Interviewer: The target is the acetyltransferase EpsM: MILYGASGHCKSVIDIAESISEEITRIYDDNPKVEAVCHIPVQKFLTEPSNAYEPWIVSIGNNRNRRKIAEKLTQNFGLLIHRTASVSSWSTVGDGTVIMANVVINTCTSIGKHCIINSGAVIEHDCQIEDFAHISPNASLAGGVTVGEGTHIGIGACVLPEIKIGKWVTIGAGAVIIKDVADGAVVVGNPGRIIG

The starting antibody Fv is: VH: QVQLVQSGAEVKKPGSSVKVSCKASGYTFTDHDIHWVRQAPGQGLEWMGIIEPGDDWTYYNQRFKGRVTITADESTSTAYMELSSLRSEDTAVYYCARMANNKGDFDYWGQGTLVTVSS VL: DIVMTQTPLSLSVTPGQPASISCRSSQSLRLSDGDYALHWYLQKPGQSPQLLIYKASNRASGVPDRFSGSGSGTDFTLKISRVEAEDVGVYYCMQVLKYPLTFGQGTKLEIK

Predicted starting complex, target first:
């Protein structure tokens, strides 16, 4: 498996791969600042390699940058689910997504492409998580929640049942979301309040 | 026309090394990866490793890591496979093969090079 | 490593009769576009291997239409609708999803 992005998030992605005995053969970066990450060589990205089938993961934490890179690649994208994650067989997970340790994804939930479902997050039944979303560590989504494309749910945030969160929203750490959130909003606090 | 022409047959003693060449013609050498595959007498095919000639990236089958080295010379459009610490079990025909860019298959193969390891 | 298992390892066929070769992988070979990272090769006696089928079901250029590939996930089949004398050789499946690339053991096809 090939990684694109040599940041700190890359280390977490390598840890998932190791948990399931998935080998990472090389890491690309546009501007490499290190020669290796976890002993895996880092190369400057110039052109796509000719192996059409080896799967890729875009290991970039920033949602907009991850989308930009994923859209320019014409590669086969993989899927990484940590061995300790509990993912219902009735749920779906899109290509390019990474699911960290101790995540719980309940029945009938849909996870999009190139998402980050971070350590210990709990996503209840019948949720819809759109492409490029990041559900931060220990965030909890109740049943029937929708999270729009590119939205970032902050560390330890909680979302009540049936809440619709728009696209490119930022939910602050520890926020308690009790009402629908429009596209592009920044919400903090308990209860959640729009601040931008 | 695409061709991969390999060096001639070799007879080697145990513990020595062999270096097989694969000269490519009929295409831009750096546009395609070169793979090495071997076949022991009466046996199946075994993938040894890959080189991307443009950036010299290599990956080796762990069964050979430490004994196999794959290189490429862009100026002569030639790939090389070197296998060290030869054993009698390394007696095989060694092939180079070109990978097609958009299908991931070996579309052209060299004629094969017999390497015989005997005491 | 992805283990590729072929059955049968040997096949003896009367000319004009069908033949079928099975290949199983130890894990799914599915690609994001719905195709499969599996190819079939024929090695005729004394020759280098040649491509027959790519991405499980697509015939390579110049391959007769009596050859067909099918399958999904981990189970793949090469079929020859009517075996001819020129089809003698060893058939290999190969996965190209992950390094190391791996072949099946081969299936030797002979004419009765």

Every structure and effect on binding discussed here comes from computation rather than experiment.

With each chain numbered sequentially, what does light-chain L97H do?

Designer: The starting design cannot be placed reliably on the target, so Leu97 in CDR-L3 has no assignable contacts. The edit gives a predicted loss. The mutant's placement is also uncertain, leaving no structural explanation.

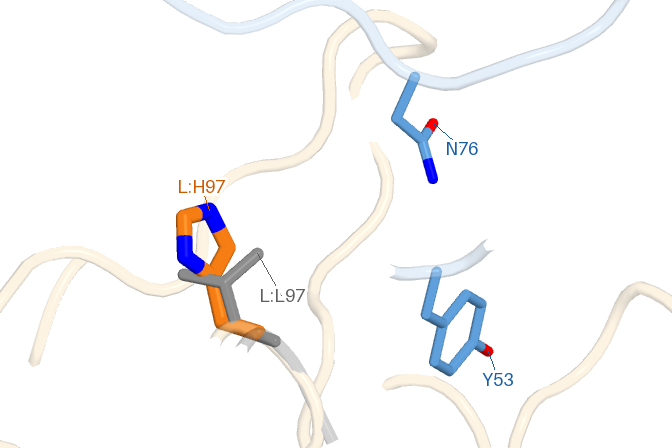
Light-chain L97H is shown with target Tyr53 and Asn76, with the old side chain gray, the new one orange and target residues blue. Here and below, any dashes link polar atoms that lie close in one sampled model; the text counts only contacts that most of the models share.

Interviewer: And heavy-chain N102G?

Designer: Asn102 in CDR-H3 likewise has no known partners. The predicted effect is positive, and this becomes the baseline. The complex is now well defined, with the Gly102 backbone hydrogen-bonding to target Tyr53. Glycine's small size and flexibility may let the loop settle against the target.

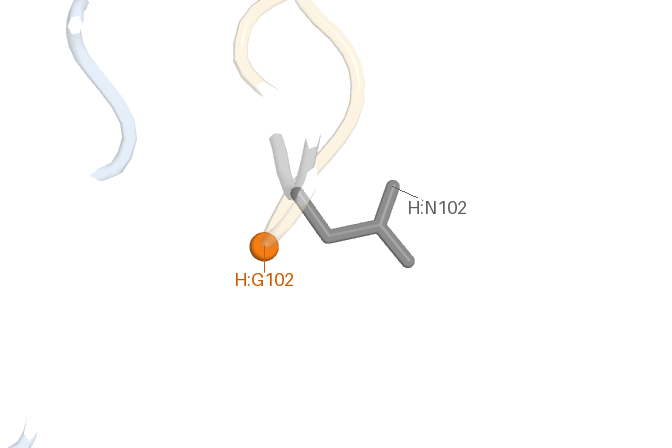
Heavy-chain N102G is shown with no target residue near enough to draw.

Interviewer: What about heavy-chain G102W?

Designer: That replaces the glycine bonded to target Tyr53. The mutant is inferior by the score and has no dependable placement. Both tryptophan and asparagine trail glycine, suggesting a need for space or backbone freedom.

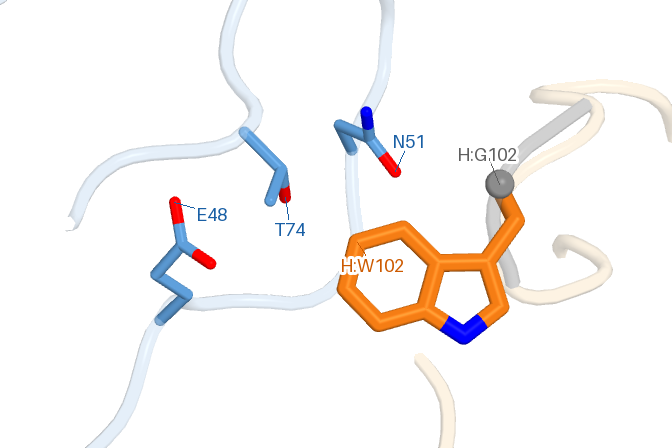
Heavy-chain G102W is shown with target Glu48, Asn51 and Thr74.

Interviewer: How does light-chain S32Y fare?

Designer: Ser32 in CDR-L1 hydrogen-bonds to target Asn76 through both backbone and side chain, bonds to the backbone of target Phe77 and rests against target Asp95. The predicted loss is large, and the binding arrangement becomes uncertain. Tyrosine probably holds its hydroxyl too far out to replace serine's.

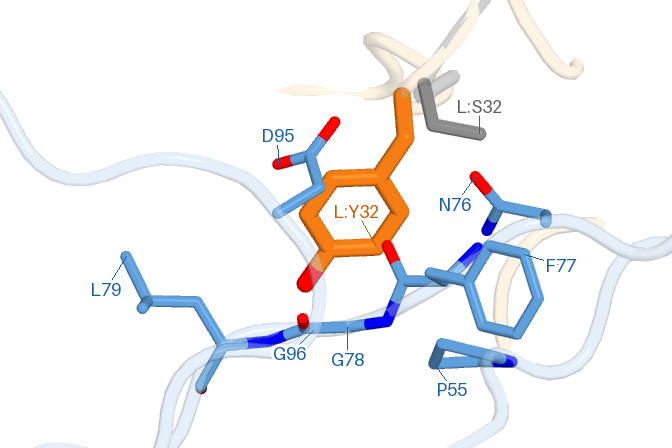
Light-chain S32Y, laid onto the earlier design's pose, is shown with target residues including Asn76, Phe77 and Asp95.

Interviewer: And light-chain S32R?

Designer: It removes the same serine from beside target Asn76, Phe77 and Asp95. The predicted effect is negative, though less so than with tyrosine. Again no reliable complex emerges. Arginine could in principle pair with the aspartate, but a short polar side chain seems to fit better.

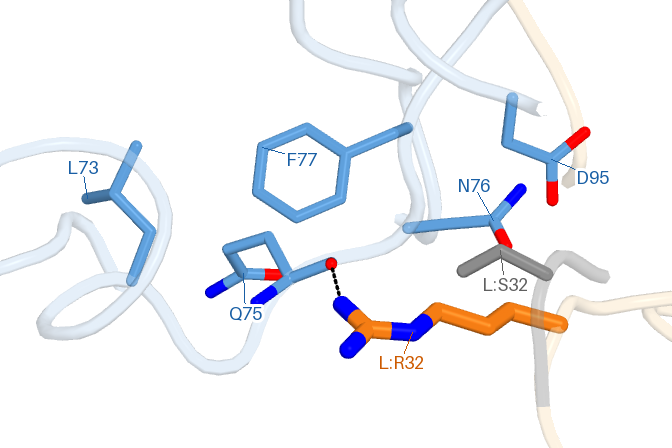
Light-chain S32R is shown with target residues including Gln75, Asn76, Phe77 and Asp95.

Interviewer: What happens with heavy-chain D33I?

Designer: Asp33 in CDR-H1 hydrogen-bonds to target Ser50 and lies against target Asn51. A large predicted loss follows, with no trustworthy placement. Isoleucine's side chain cannot hydrogen-bond, so it likely suits this polar loop poorly.

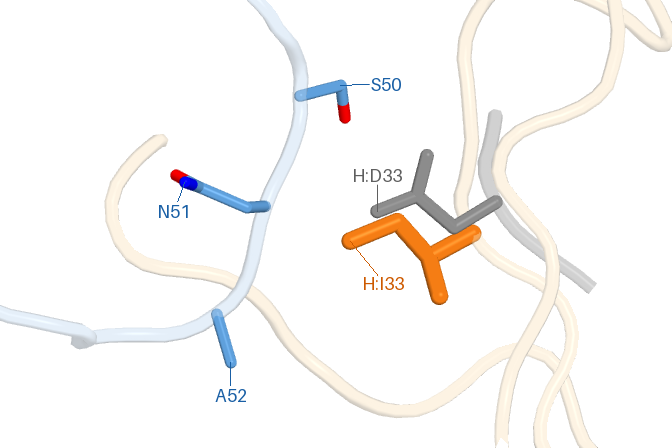
Heavy-chain D33I is shown with target Ser50, Asn51 and Ala52.

Interviewer: And heavy-chain M99T?

Designer: Met99 in CDR-H3 sits against target Asn51 and Ala52. This brings a large predicted gain and is carried forward. Thr99 itself has no lasting target contact, but heavy-chain Asp33 and Glu52 now nestle against target Ser50, with Glu52 bonding to its backbone. Heavy-chain Gly102 and Lys103 lose backbone bonds to target Tyr53, and heavy-chain Tyr59 loses packing with target Glu23. The shorter side chain may let the target loop seat more comfortably.

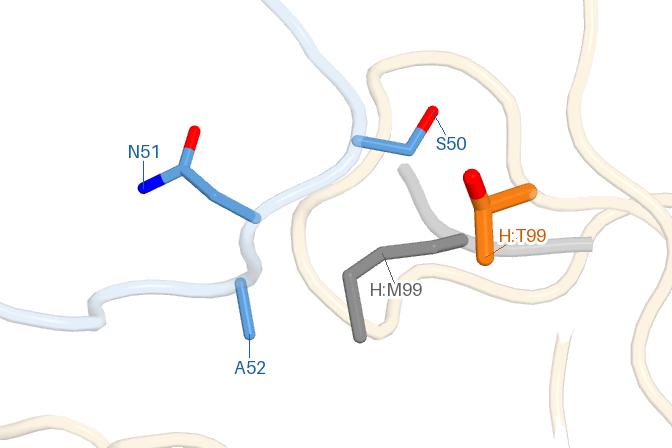
Heavy-chain M99T is shown with target Ser50, Asn51 and Ala52.

Interviewer: What does heavy-chain W57F do?

Designer: Trp57 in CDR-H2 lies against Arg26 on a target strand. The mutant is inferior to the baseline by the score. Phenylalanine keeps that contact, but heavy-chain Asp55 loses its salt bridge to target Arg26 and its hydrogen bond to target Gln43. The larger ring may keep those partners aligned.

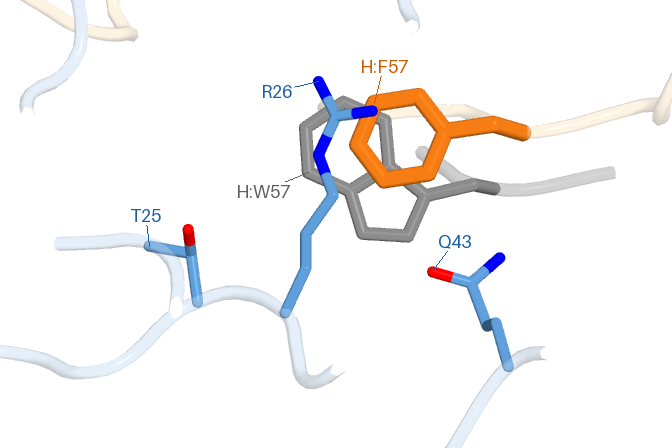
Heavy-chain W57F is shown with target Thr25, Arg26 and Gln43.

Interviewer: How about light-chain L31W?

Designer: Leu31 in CDR-L1 contacts target Tyr53 and Asn76. The predicted effect is strongly negative. Tryptophan retains only Tyr53, and the antibody shifts. Contacts form elsewhere, including light-chain Asp33 with target Asn76, but heavy-chain Glu52 leaves target Ser50 and heavy-chain Asp55 loses its salt bridge. Extra bulk on one chain apparently disturbs the other.

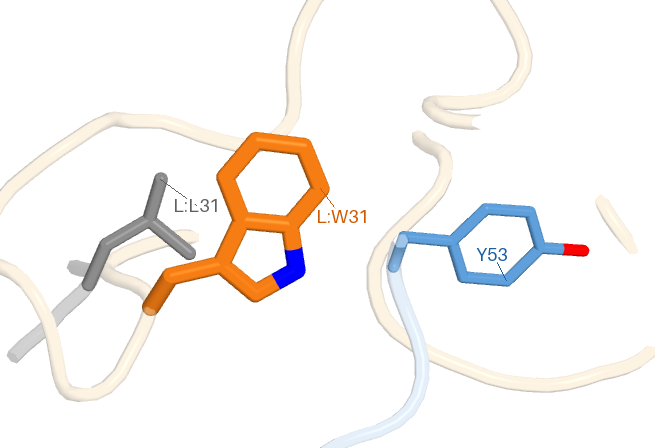
Light-chain L31W is shown with target Tyr53, with the old binder laid onto the new pose.

Interviewer: And heavy-chain I50S?

Designer: Ile50 in CDR-H2 only grazes target Ser50. The edit produces a large predicted loss. The new serine makes no persistent target contact, heavy-chain Tyr59 switches its hydrogen bond from target Glu23 to Arg26, and the heavy-chain Glu52 bond to target Ser50 disappears, as does the heavy-chain Asp55 salt bridge. Isoleucine probably braces its neighbours.

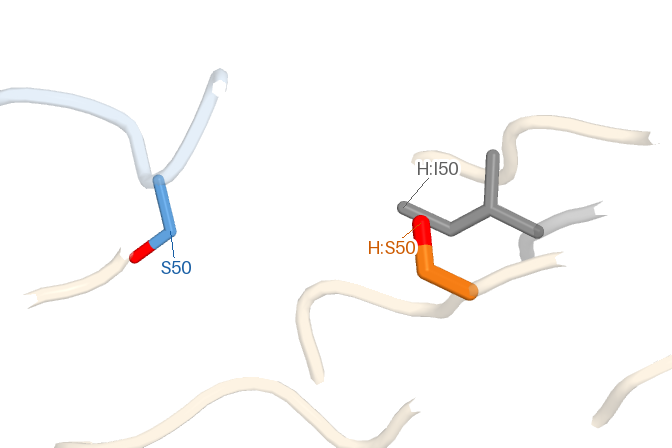
Heavy-chain I50S is shown with target Ser50.

Interviewer: What about heavy-chain W57F+G102N?

Designer: In the baseline, Trp57 meets target Arg26, and Gly102 shares a backbone-to-backbone hydrogen bond with target Ala52. The pair is far inferior by the score. Phe57 still meets Arg26, but Asn102 merely brushes target Asn51, and heavy-chain Asp33 and Glu52 lose contacts with target Ser50. A new salt bridge from light-chain Lys98 to target Glu22 does not compensate. W57F alone costs less, so restoring asparagine seems to add harm.

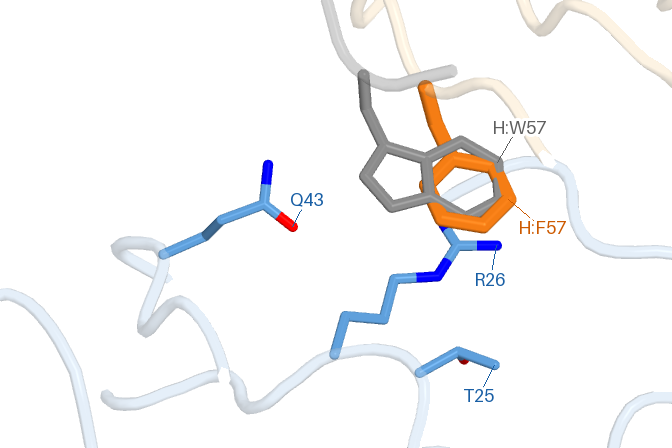
The heavy-chain W57F edit is shown with target Thr25, Arg26 and Gln43.

Interviewer: And heavy-chain G54H+A100V?

Designer: Neither Gly54 in CDR-H2 nor Ala100 in CDR-H3 consistently touches the target. Together the edits give a predicted gain, and both join the baseline. His54 lightly touches target Thr47, while Val100 has no regular partner there. Heavy-chain Ile50, Trp57 and Tyr59 gain packing with target Ser50, Asn51 and Glu23, respectively. The benefit may come indirectly through loop shape, and neither edit can be credited alone.

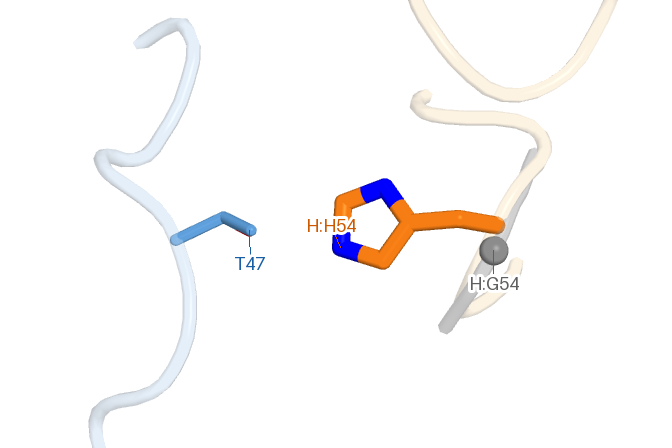
The heavy-chain G54H edit is shown with target Thr47.

Interviewer: How does light-chain L101H fare?

Designer: Leu101 in CDR-L3 just reaches target Ala52. The predicted effect is negative. Histidine skims target Asn51 instead. Some contacts appear, such as light-chain His39 with target Tyr53, but heavy-chain Ile50 and Glu52 lose their hold on target Ser50. A polar ring may unsettle the packing between the antibody chains.

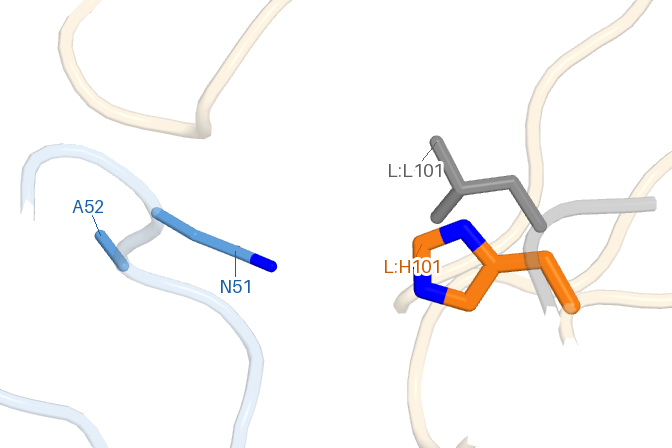
Light-chain L101H is shown with target Asn51 and Ala52.

Interviewer: What does heavy-chain N101S do?

Designer: Asn101 in CDR-H3 has no stable target contact. The predicted loss is large. Serine has none either, yet heavy-chain Ile50 and light-chain Tyr99 lose packing with target Ser50, and heavy-chain Trp57 with target Asn51. Direct contacts cannot explain this, though asparagine may support the loop's shape.

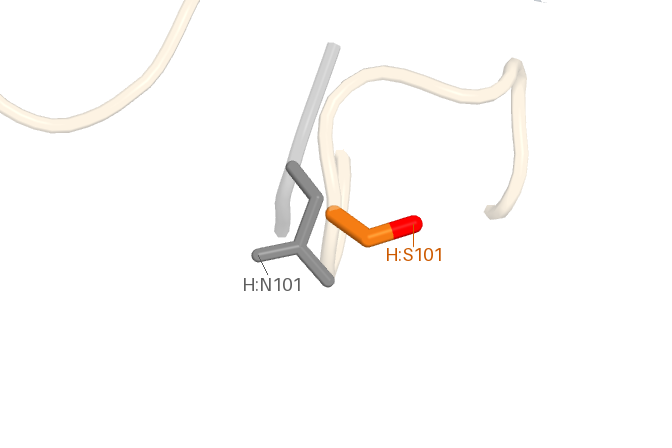
Heavy-chain N101S is shown with no target residue near enough to draw.

Interviewer: And heavy-chain W57F+N101S?

Designer: Trp57 now touches target Arg26 and Asn51, while Asn101 still lacks a steady target partner. By the score, this mutant is far inferior. Phe57 keeps only Arg26, and Ser101 gains nothing. Packing around target Ser50 thins again, and heavy-chain Asp55 loses its bond to target Gln43. N101S alone already gives a large predicted loss, so the share due to W57F is unclear.

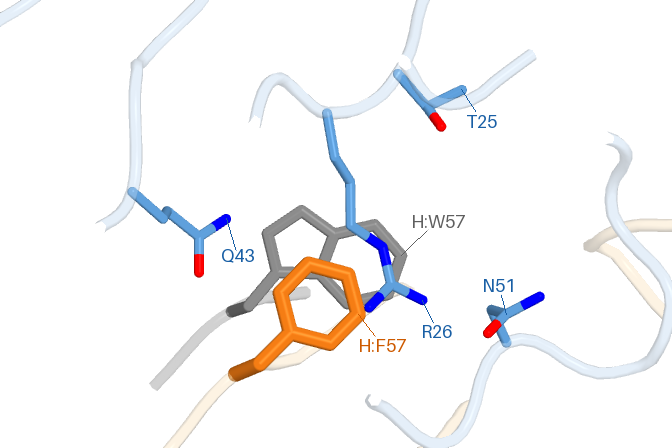
The heavy-chain W57F edit is shown with target Thr25, Arg26, Gln43 and Asn51.

Interviewer: Which design is best overall?

Designer: The one carrying heavy-chain G54H+M99T+A100V+N102G, with a large predicted gain over the start and a confidently modelled interface. Its sequence is: VH: QVQLVQSGAEVKKPGSSVKVSCKASGYTFTDHDIHWVRQAPGQGLEWMGIIEPHDDWTYYNQRFKGRVTITADESTSTAYMELSSLRSEDTAVYYCARTVNGKGDFDYWGQGTLVTVSS VL: DIVMTQTPLSLSVTPGQPASISCRSSQSLRLSDGDYALHWYLQKPGQSPQLLIYKASNRASGVPDRFSGSGSGTDFTLKISRVEAEDVGVYYCMQVLKYPLTFGQGTKLEIK

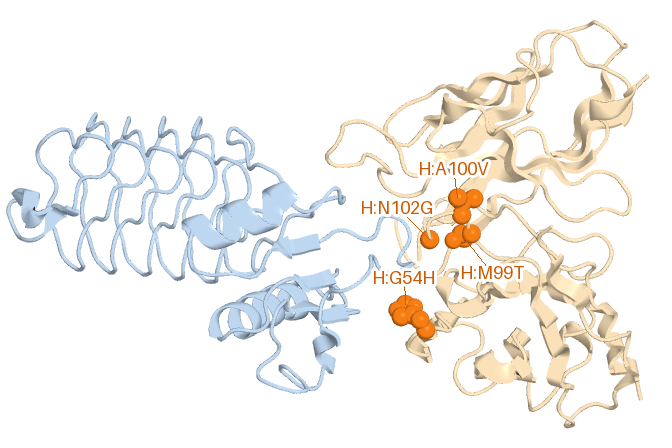
The whole final complex is shown with the target pale blue, the binder pale orange and side chains that differ from the start as orange spheres.

Interviewer: What does this target want from a binder?

Designer: The predictions favor enclosing the target loop from Ser50 to Glu54 with packing and backbone hydrogen bonds. Target Ser50 is surrounded by heavy-chain Asp33, Ile50 and Glu52 and light-chain Tyr99, a mix of acidic, aliphatic and aromatic side chains. Heavy-chain Gly102 and Lys103 bond to the backbone of target Ala52, while light-chain Leu31, Ala37, Lys55, Val96 and Leu97 cradle target Tyr53.

Target Arg26 is met by the acids of heavy-chain Glu52 and Asp55 and the broad ring of heavy-chain Trp57. Near target Asn76 and Phe77, the small hydroxyl side chain of light-chain Ser32 is preferred. In CDR-H3, the predictions favor threonine over methionine at 99, asparagine at 101 and glycine at 102, with heavy-chain His54 and Val100 supported only as a pair.

They disfavor added bulk at light-chain 31 and 32 or heavy-chain 102, a hydrophobic replacement at heavy-chain 33 and a smaller ring at heavy-chain 57. They also argue against treating heavy-chain Ile50 and Asn101 or light-chain Leu101 as expendable, since residues with little direct contact appear to hold others in place.